The target is methylmalonyl-CoA mutase, possibly a single domain of it.

Target sequence: MSEDSTRNVRCLVAKVGLDGHDRGAHVITRAFRDAGFEVIYSGLHKAPDEIVQAAVQEDVDVLGISILSGAHNTLVPKIIEGLAEYDAAEDTLVIVGGIIPDEDRADLEAAGVDAIFGPGTPMADTISFIESNAPHRD

Starting Fv, numbered sequentially along each chain: VH: QVQLVQSGAEVKKPGASVKVSCKASGYNIRFNYMHWVRQAPGQGLEWMGYIYPLDGYTEYNQKFKDRVTMTRDTSTSTVYMELSSLRSEDTAVYYCARLGIRRRSLDYWGQGTLVTVSS VL: DVVMTQSPLSLPVTLGQPASISCRSSQSLLLFERINLLHWFQQRPGQSPRRLIYKASNRASGVPDRFSGSGSGTDFTLKISRVEAEDVGVYYCSQSRKLPYTFGGGTKVEIK

Folding the sequences together gives this model.
Amino acid sequence: MSEDSTRNVRCLVAKVGLDGHDRGAHVITRAFRDAGFEVIYSGLHKAPDEIVQAAVQEDVDVLGISILSGAHNTLVPKIIEGLAEYDAAEDTLVIVGGIIPDEDRADLEAAGVDAIFGPGTPMADTISFIESNAPHRD
Amino acid sequence: QVQLVQSGAEVKKPGASVKVSCKASGYNIRFNYMHWVRQAPGQGLEWMGYIYPLDGYTEYNQKFKDRVTMTRDTSTSTVYMELSSLRSEDTAVYYCARLGIRRRSLDYWGQGTLVTVSS
Amino acid sequence: DVVMTQSPLSLPVTLGQPASISCRSSQSLLLFERINLLHWFQQRPGQSPRRLIYKASNRASGVPDRFSGSGSGTDFTLKISRVEAEDVGVYYCSQSRKLPYTFGGGTKVEIK
Repeated sequence: MSEDSTRNVRCLVAKVGLDGHDRGAHVITRAFRDAGFEVIYSGLHKAPDEIVQAAVQEDVDVLGISILSGAHNTLVPKIIEGLAEYDAAEDTLVIVGGIIPDEDRADLEAAGVDAIFGPGTPMADTISFIESNAPHRD
Repeated sequence: QVQLVQSGAEVKKPGASVKVSCKASGYNIRFNYMHWVRQAPGQGLEWMGYIYPLDGYTEYNQKFKDRVTMTRDTSTSTVYMELSSLRSEDTAVYYCARLGIRRRSLDYWGQGTLVTVSS
Repeated sequence: DVVMTQSPLSLPVTLGQPASISCRSSQSLLLFERINLLHWFQQRPGQSPRRLIYKASNRASGVPDRFSGSGSGTDFTLKISRVEAEDVGVYYCSQSRKLPYTFGGGTKVEIK
């Protein structure tokens, strides 16, 4: 893969809701930067509309949402709906990381999540997914 | 090139089980749901369920939930569908089909496996 | 379950003439009020289904431009502008908005 292809991928790594843990998000951020992606980290305790504004303002290719609580069924659909309001949903690959119960996968995917990665997923698989599926830009 | 190659035709008696394989090539199978769809002779398409090969998560059509099992072996790039307690109405062509990530549609289909259930 | 209703069930067409197939869903297939999760497949005699149209109106790679899809929400149409002999087969609409995924009953296109 050419260096130009990997330098074109821009990721927002987001912690959403009242989660106070940012250690996993910083690990992800560092790994994505080491892979050659441009990475923006949202910080803690962001509301869905704040994450959407950041993704749209920064024109990201990938939105990585990190959730540890059970709020994913409320917050993730709100983020995806917000992306759609700015015509960004088709141009943004949406990844959810964290502990997602198996029964919630279909609902999140129907809401527009492109991949769900649990805590046991090797970082290399997440990076490979992004490299294979990130939207191409002109 | 994405290709899905299924195991060969099978003839089974009522009450038996069948396990159909679907070997994928040309992409990393871990990241795409694999669906199974069947078609009885002269009839339309019926969705049976899917598996996510990365973690083995499955969803089954309630019609088949007690009789269907889907599994995968990512080291051989293969998914499997097993249907138990076969009945004559289970005679059909069984297809594996890949769910495209961005398009959310079944973009590549296997060649189909005819399973015939007869006394 | 989302019920998918196709019409007509049988569609004899003269070579070179247009064909039009209707698909109606029992629930809206819009994701986020913008993305129709409705797809069209072609199954030629003796073959596996082949994707023609995804997300209501997007032609899949390798599909001739005589095929087009339109519609939104619950009402969708597949059009073939000029039917060719190779277009004989059964056409299915399908929804991926809600589990279980469901298909229309099929429309058999044949040359008269």

All structures here are modeled, so every effect on binding is a prediction rather than a measurement.

Compared with the starting design, the candidate carrying VH Arg30 to Leu, VH Phe31 to Trp and VL Arg97 to Gln shows a large predicted loss of affinity. No reliable pose emerges. In CDR-H1, leucine cannot keep Arg30's salt bridge to target Asp125, and tryptophan may crowd Phe31's spot against target Phe117, Asp125, Ser128 and Phe129. VL Arg97 has no stable contact to lose. The start remains the current lead.

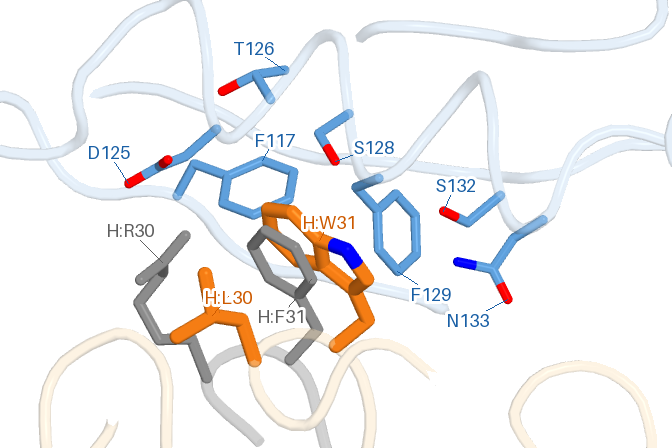
VH Phe31 to Trp and Arg30 to Leu near target Asp125 and Phe129, with old side chains gray, new ones orange and target residues blue. In every panel, a dashed line is a polar contact in that particular model; the text follows the consensus of the predictions, so the two can differ.

Given VH Asn28 to Phe, VH Asp55 to Glu and VL Phe32 to Leu, the next candidate is expected to fall far short of the current lead. Its placement is uncertain. VH Asn28 only grazes target Ser128, so the likelier costs are lengthening the acid that pairs with target Arg105 and removing the VL ring resting on target Ala111.

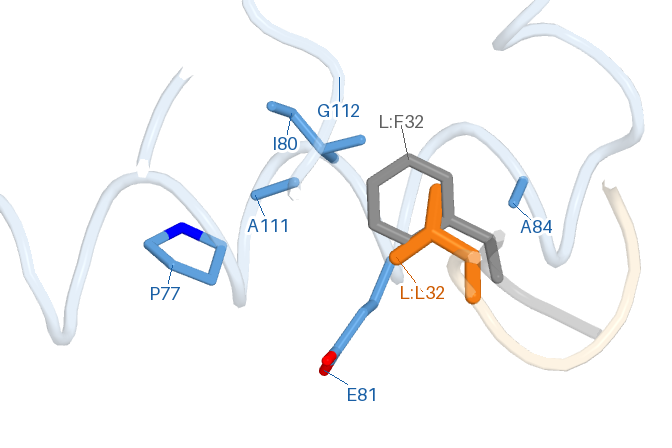
VL Phe32 to Leu near target Ile80, Ala84 and Ala111.

With VH Tyr33 to Gly and VH Arg102 to Tyr in place, the binder is predicted to underperform the current lead badly. VH Tyr33 hydrogen-bonds to target Glu109 and lies against it, which glycine cannot do. Arg102, in CDR-H3, pairs with target Asp114, touches Leu93 and hydrogen-bonds to the backbone of Glu90 and Thr92. Losing either network could explain why no dependable pose remains.

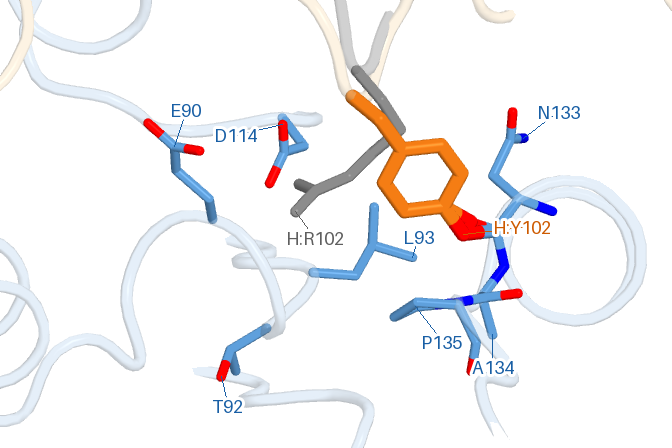
VH Arg102 to Tyr near target Glu90, Thr92 and Asp114.

The binder with VH Asp55 to Glu and VL Ile35 to Arg trails the current lead by a wide predicted margin, and its pose is unresolved. Glutamate keeps the charge, but its extra methylene may misalign the CDR-H2 salt bridge to target Arg105. VL Ile35 has no regular target contact, though a new charge there could also matter.

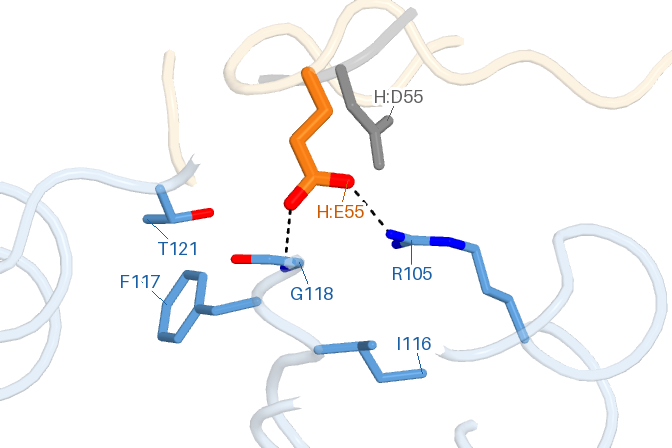
VH Asp55 to Glu near target Arg105 and Phe117.

Against the current lead, the candidate carrying VH Ile101 to Asn, VH Arg104 to Tyr and VL Leu31 to Ile shows a steep drop in computed affinity. It has no trustworthy pose. Asparagine puts a polar amide where VH Ile101 meets target Asp114 and Phe129. VH Arg104 had hydrogen-bonded to the backbone of target Glu109 and Val113, while VL Leu31 covered target Ala110 and Ala111. Their contributions cannot be separated here.

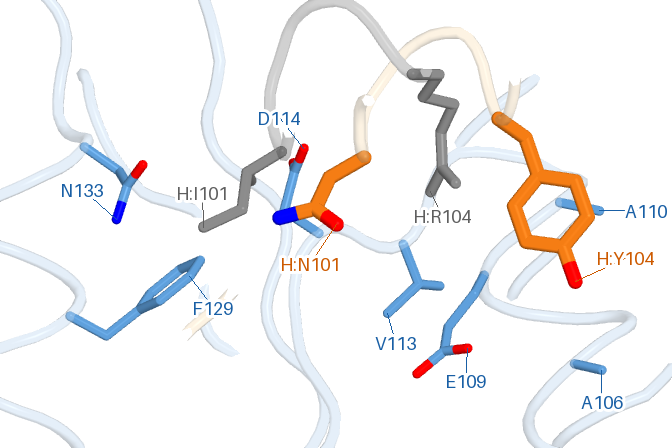
VH Arg104 to Tyr and Ile101 to Asn near target Glu109, Asp114 and Phe129.

Given VH Tyr33 to Phe, VH Leu54 to Thr and VL Phe32 to Met, the variant is expected to bind far less well than the current lead. The replacements remove the hydroxyl available to target Glu109, shrink the hydrophobic group against target Phe117 and put a flexible chain in place of the ring on target Ala111. Each seems modest, yet together they leave no convincing pose.

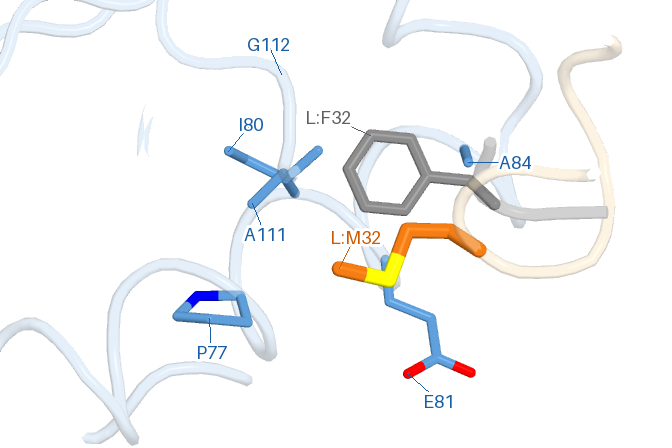
VL Phe32 to Met near target Ile80 and Ala111.

With VL Leu31 to Ile and VL Arg97 to Asn, the binder lags far behind the current lead in the predictions. Its position on the target is unclear. Isoleucine branches closer to the backbone and may sit less well on target Ala110 and Ala111, but an indirect role for VL Arg97 is also possible.

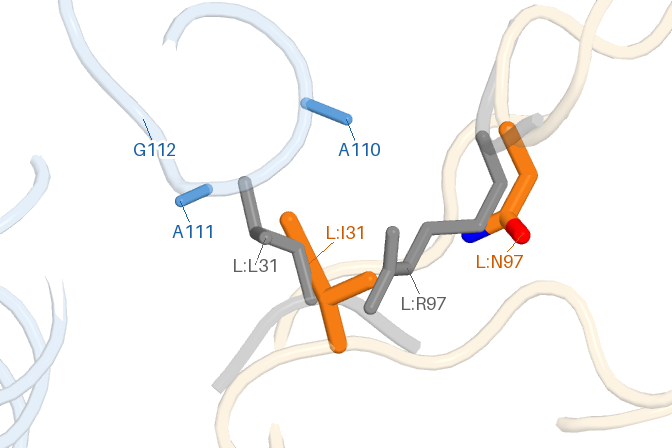
VL Leu31 to Ile and Arg97 to Asn near target Ala110 and Ala111.

The binder with VH Tyr52 to Ser, VH Arg104 to Met and VL Leu99 to Lys is predicted to underperform the current lead heavily, without a settled pose. Methionine lacks the donors VH Arg104 offers the target backbone. However, VH Tyr52, which just brushes target Arg105 and Phe117, and VL Leu99, which has no lasting contact, might support the binding loops.

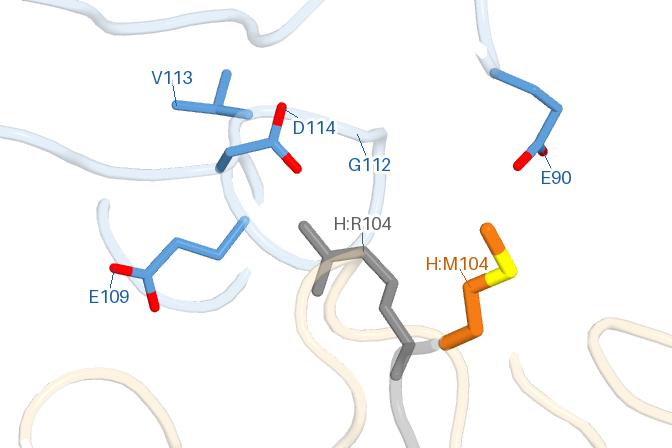
VH Arg104 to Met near target Glu109, Val113 and Asp114.

Relative to the current lead, the candidate carrying VH Phe31 to Ile, VH Leu54 to Gly and VH Ile101 to Pro shows a predicted loss of affinity. All three original side chains lie against target Phe117 or Phe129. Glycine removes packing outright and proline may distort CDR-H3, though the model is too uncertain to show replacement contacts.

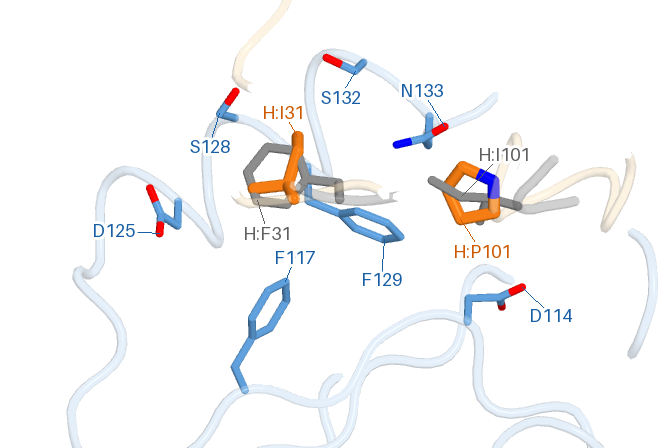
VH Phe31 to Ile and Ile101 to Pro near target Phe117 and Phe129.

Given VH Arg30 to Glu, VH Asn32 to Asp and VL Ala60 to Asp, the variant is expected to fall well below the current lead. No credible pose is found. The salt bridge from VH Arg30 to target Asp125 gives way to likely repulsion. The other two positions make no consistent contact, but add negative charge to a binder facing an acidic surface.

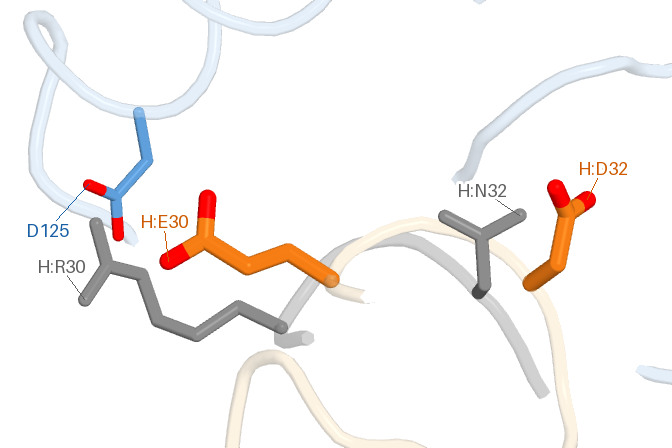
VH Arg30 to Glu and Asn32 to Asp near target Asp125.

With VH Asn28 to His and VL Arg97 to Tyr in place, the binder does much worse than the current lead in modeling, and cannot be placed reliably. The contacts do not explain this, since VH Asn28 merely skims target Ser128 and VL Arg97 has no firm partner.

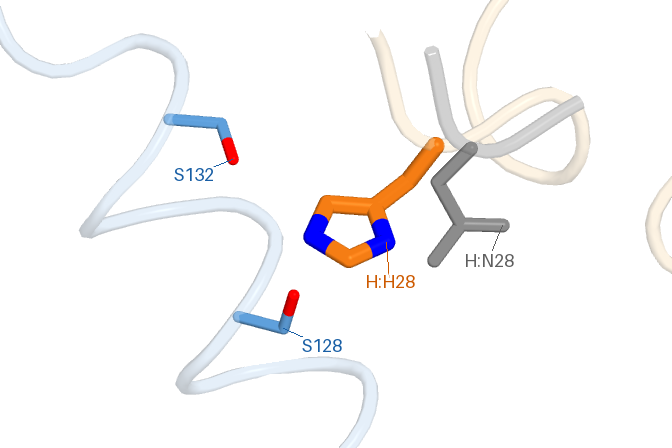
VH Asn28 to His near target Ser128 and Ser132.

The binder with VH Tyr57 to Asp and VL Phe32 to Leu is predicted to be much weaker than the current lead. Its pose is undetermined. VH Tyr57 rests on target Asp102, so aspartate probably trades packing for repulsion, while VL again loses its ring on target Ala111. The starting design is still the current lead.

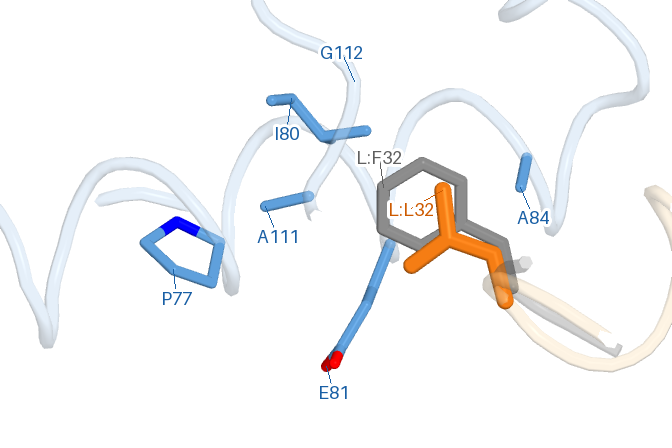
VL Phe32 to Leu near target Ile80 and Ala111, with the variant laid onto the earlier design's pose.

Compared with the current lead, the candidate carrying VH Arg104 to Tyr and VH Ser105 to Ala shows a predicted gain in affinity. Tyrosine gives up arginine's backbone hydrogen bonds and lies against target Glu109 and Ala110, while VL Phe32 picks up target Asn73 and Leu108. Neither serine nor alanine at VH 105 holds a contact, so any effect there is probably indirect. Since VH Tyr104 also appeared in an earlier losing combination, its companions evidently matter. Both replacements carry forward into the new current lead.

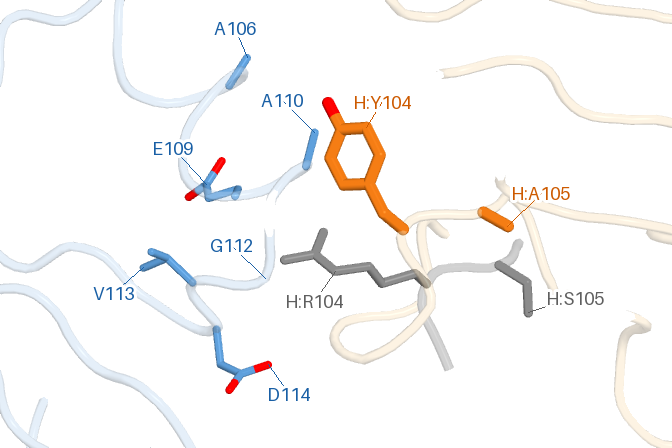
VH Arg104 to Tyr and Ser105 to Ala near target Glu109 and Ala110.

Given VH Ile101 to Val, VH Tyr104 to Arg and VL Phe32 to Tyr, the variant is expected to surpass the current lead. The pose shifts. Valine keeps target Asp114 and Phe129 and adds Asn133. The restored arginine forms a salt bridge with target Glu109 and hydrogen-bonds to the backbone there and at Ala110. The VL ring leaves target Asn73, Pro77, Asp107 and Leu108 for Ile80, Glu81 and Ala84, staying on Ala111 and gaining a hydrogen bond to its backbone.

These gains plausibly outweigh losses elsewhere, including VH Arg103's salt bridge to target Glu90 and VH Arg30's hydrogen bond to target Ser128. This candidate becomes the current lead with all three replacements.

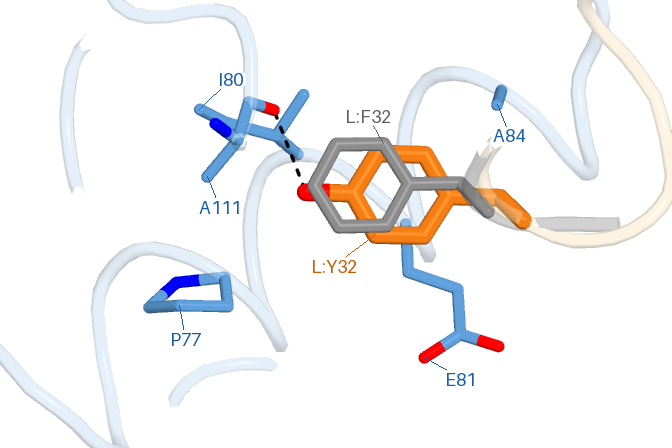
VL Phe32 to Tyr near target Ile80, Ala84 and Ala111, with the old binder laid onto the new pose.

With VH Phe31 to Leu, VH Tyr50 to Trp and VL Tyr32 to Trp in place, the binder is predicted to outperform the current lead. Leucine preserves the packing on target Asp125, Ser128 and Phe129. VH 50 loses its faint touch on target Ala106 and Glu109. The larger VL ring keeps target Ile80, Ala84 and the Ala111 backbone bond, and exchanges Glu81 for Ala89, Glu90 and Gly112. That broader coverage may help, though no replacement is tested alone.

Meanwhile, VH Tyr57 gains a hydrogen bond to the backbone of target Ala106, and VH Arg104 loses those to target Glu109 and Ala110. All three replacements are kept.

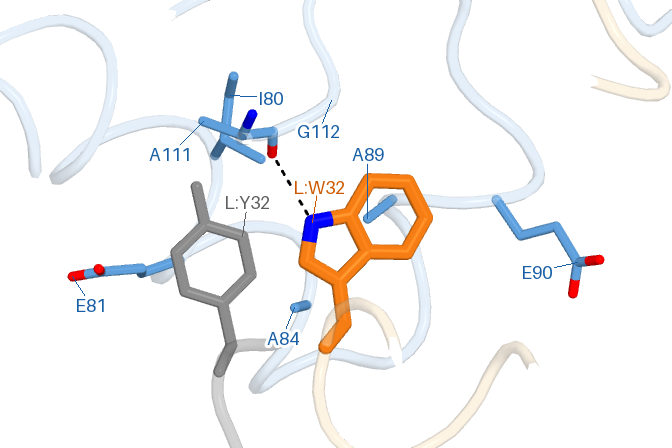
VL Tyr32 to Trp near target Ile80, Ala89 and Ala111.

This is the best design overall, with a confidently modeled interface and predicted binding far better than the start. It differs by VH Leu31, Trp50, Val101 and Ala105, plus VL Trp32.

Final sequence: VH: QVQLVQSGAEVKKPGASVKVSCKASGYNIRLNYMHWVRQAPGQGLEWMGWIYPLDGYTEYNQKFKDRVTMTRDTSTSTVYMELSSLRSEDTAVYYCARLGVRRRALDYWGQGTLVTVSS VL: DVVMTQSPLSLPVTLGQPASISCRSSQSLLLWERINLLHWFQQRPGQSPRRLIYKASNRASGVPDRFSGSGSGTDFTLKISRVEAEDVGVYYCSQSRKLPYTFGGGTKVEIK

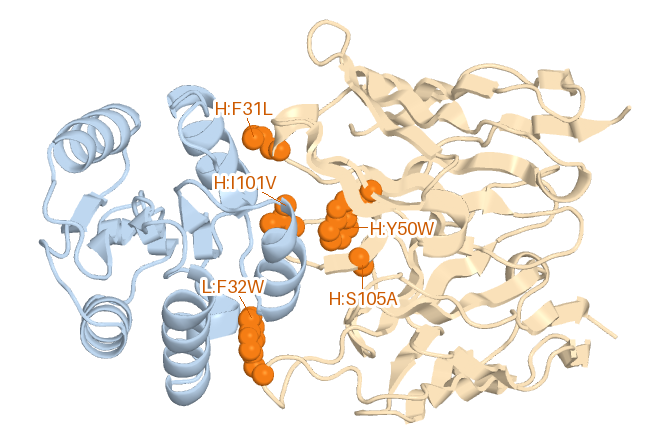
The final complex, with the target pale blue, the binder pale orange and side chains that differ from the start as orange spheres.

The predictions favor a large aromatic at VL 32 that can also donate a hydrogen bond, spanning the target's helices from Ile80 to Ala111. They favor hydrophobic side chains at VH 31, 54 and 101 against target Phe117 and Phe129, with leucine, leucine and valine in the best combination. VH Tyr33 and Tyr57 supply both packing and hydrogen bonds along the target helix from Asp102 to Glu109.

Around this packing, the models favor complementary charges: VH Arg30 with target Asp125, VH Arg104 with target Asp114, VL Lys55 with target Glu90, and VH Asp55 with target Arg105. VH Arg102 ends up against target Asn133 and Pro135. VL Ile35 and Arg97, initially without stable contacts, reach target Glu90 and the Ala110 backbone respectively, so apparently idle positions deserve care.

The predictions disfavor acids facing the target's acids, glycine or proline at packing positions, and leucine or methionine at VL 32. Even the conservative VH Asp55 to Glu and VL Leu31 to Ile appear only in losing candidates. Because every candidate combines replacements, these preferences are inferences from combinations.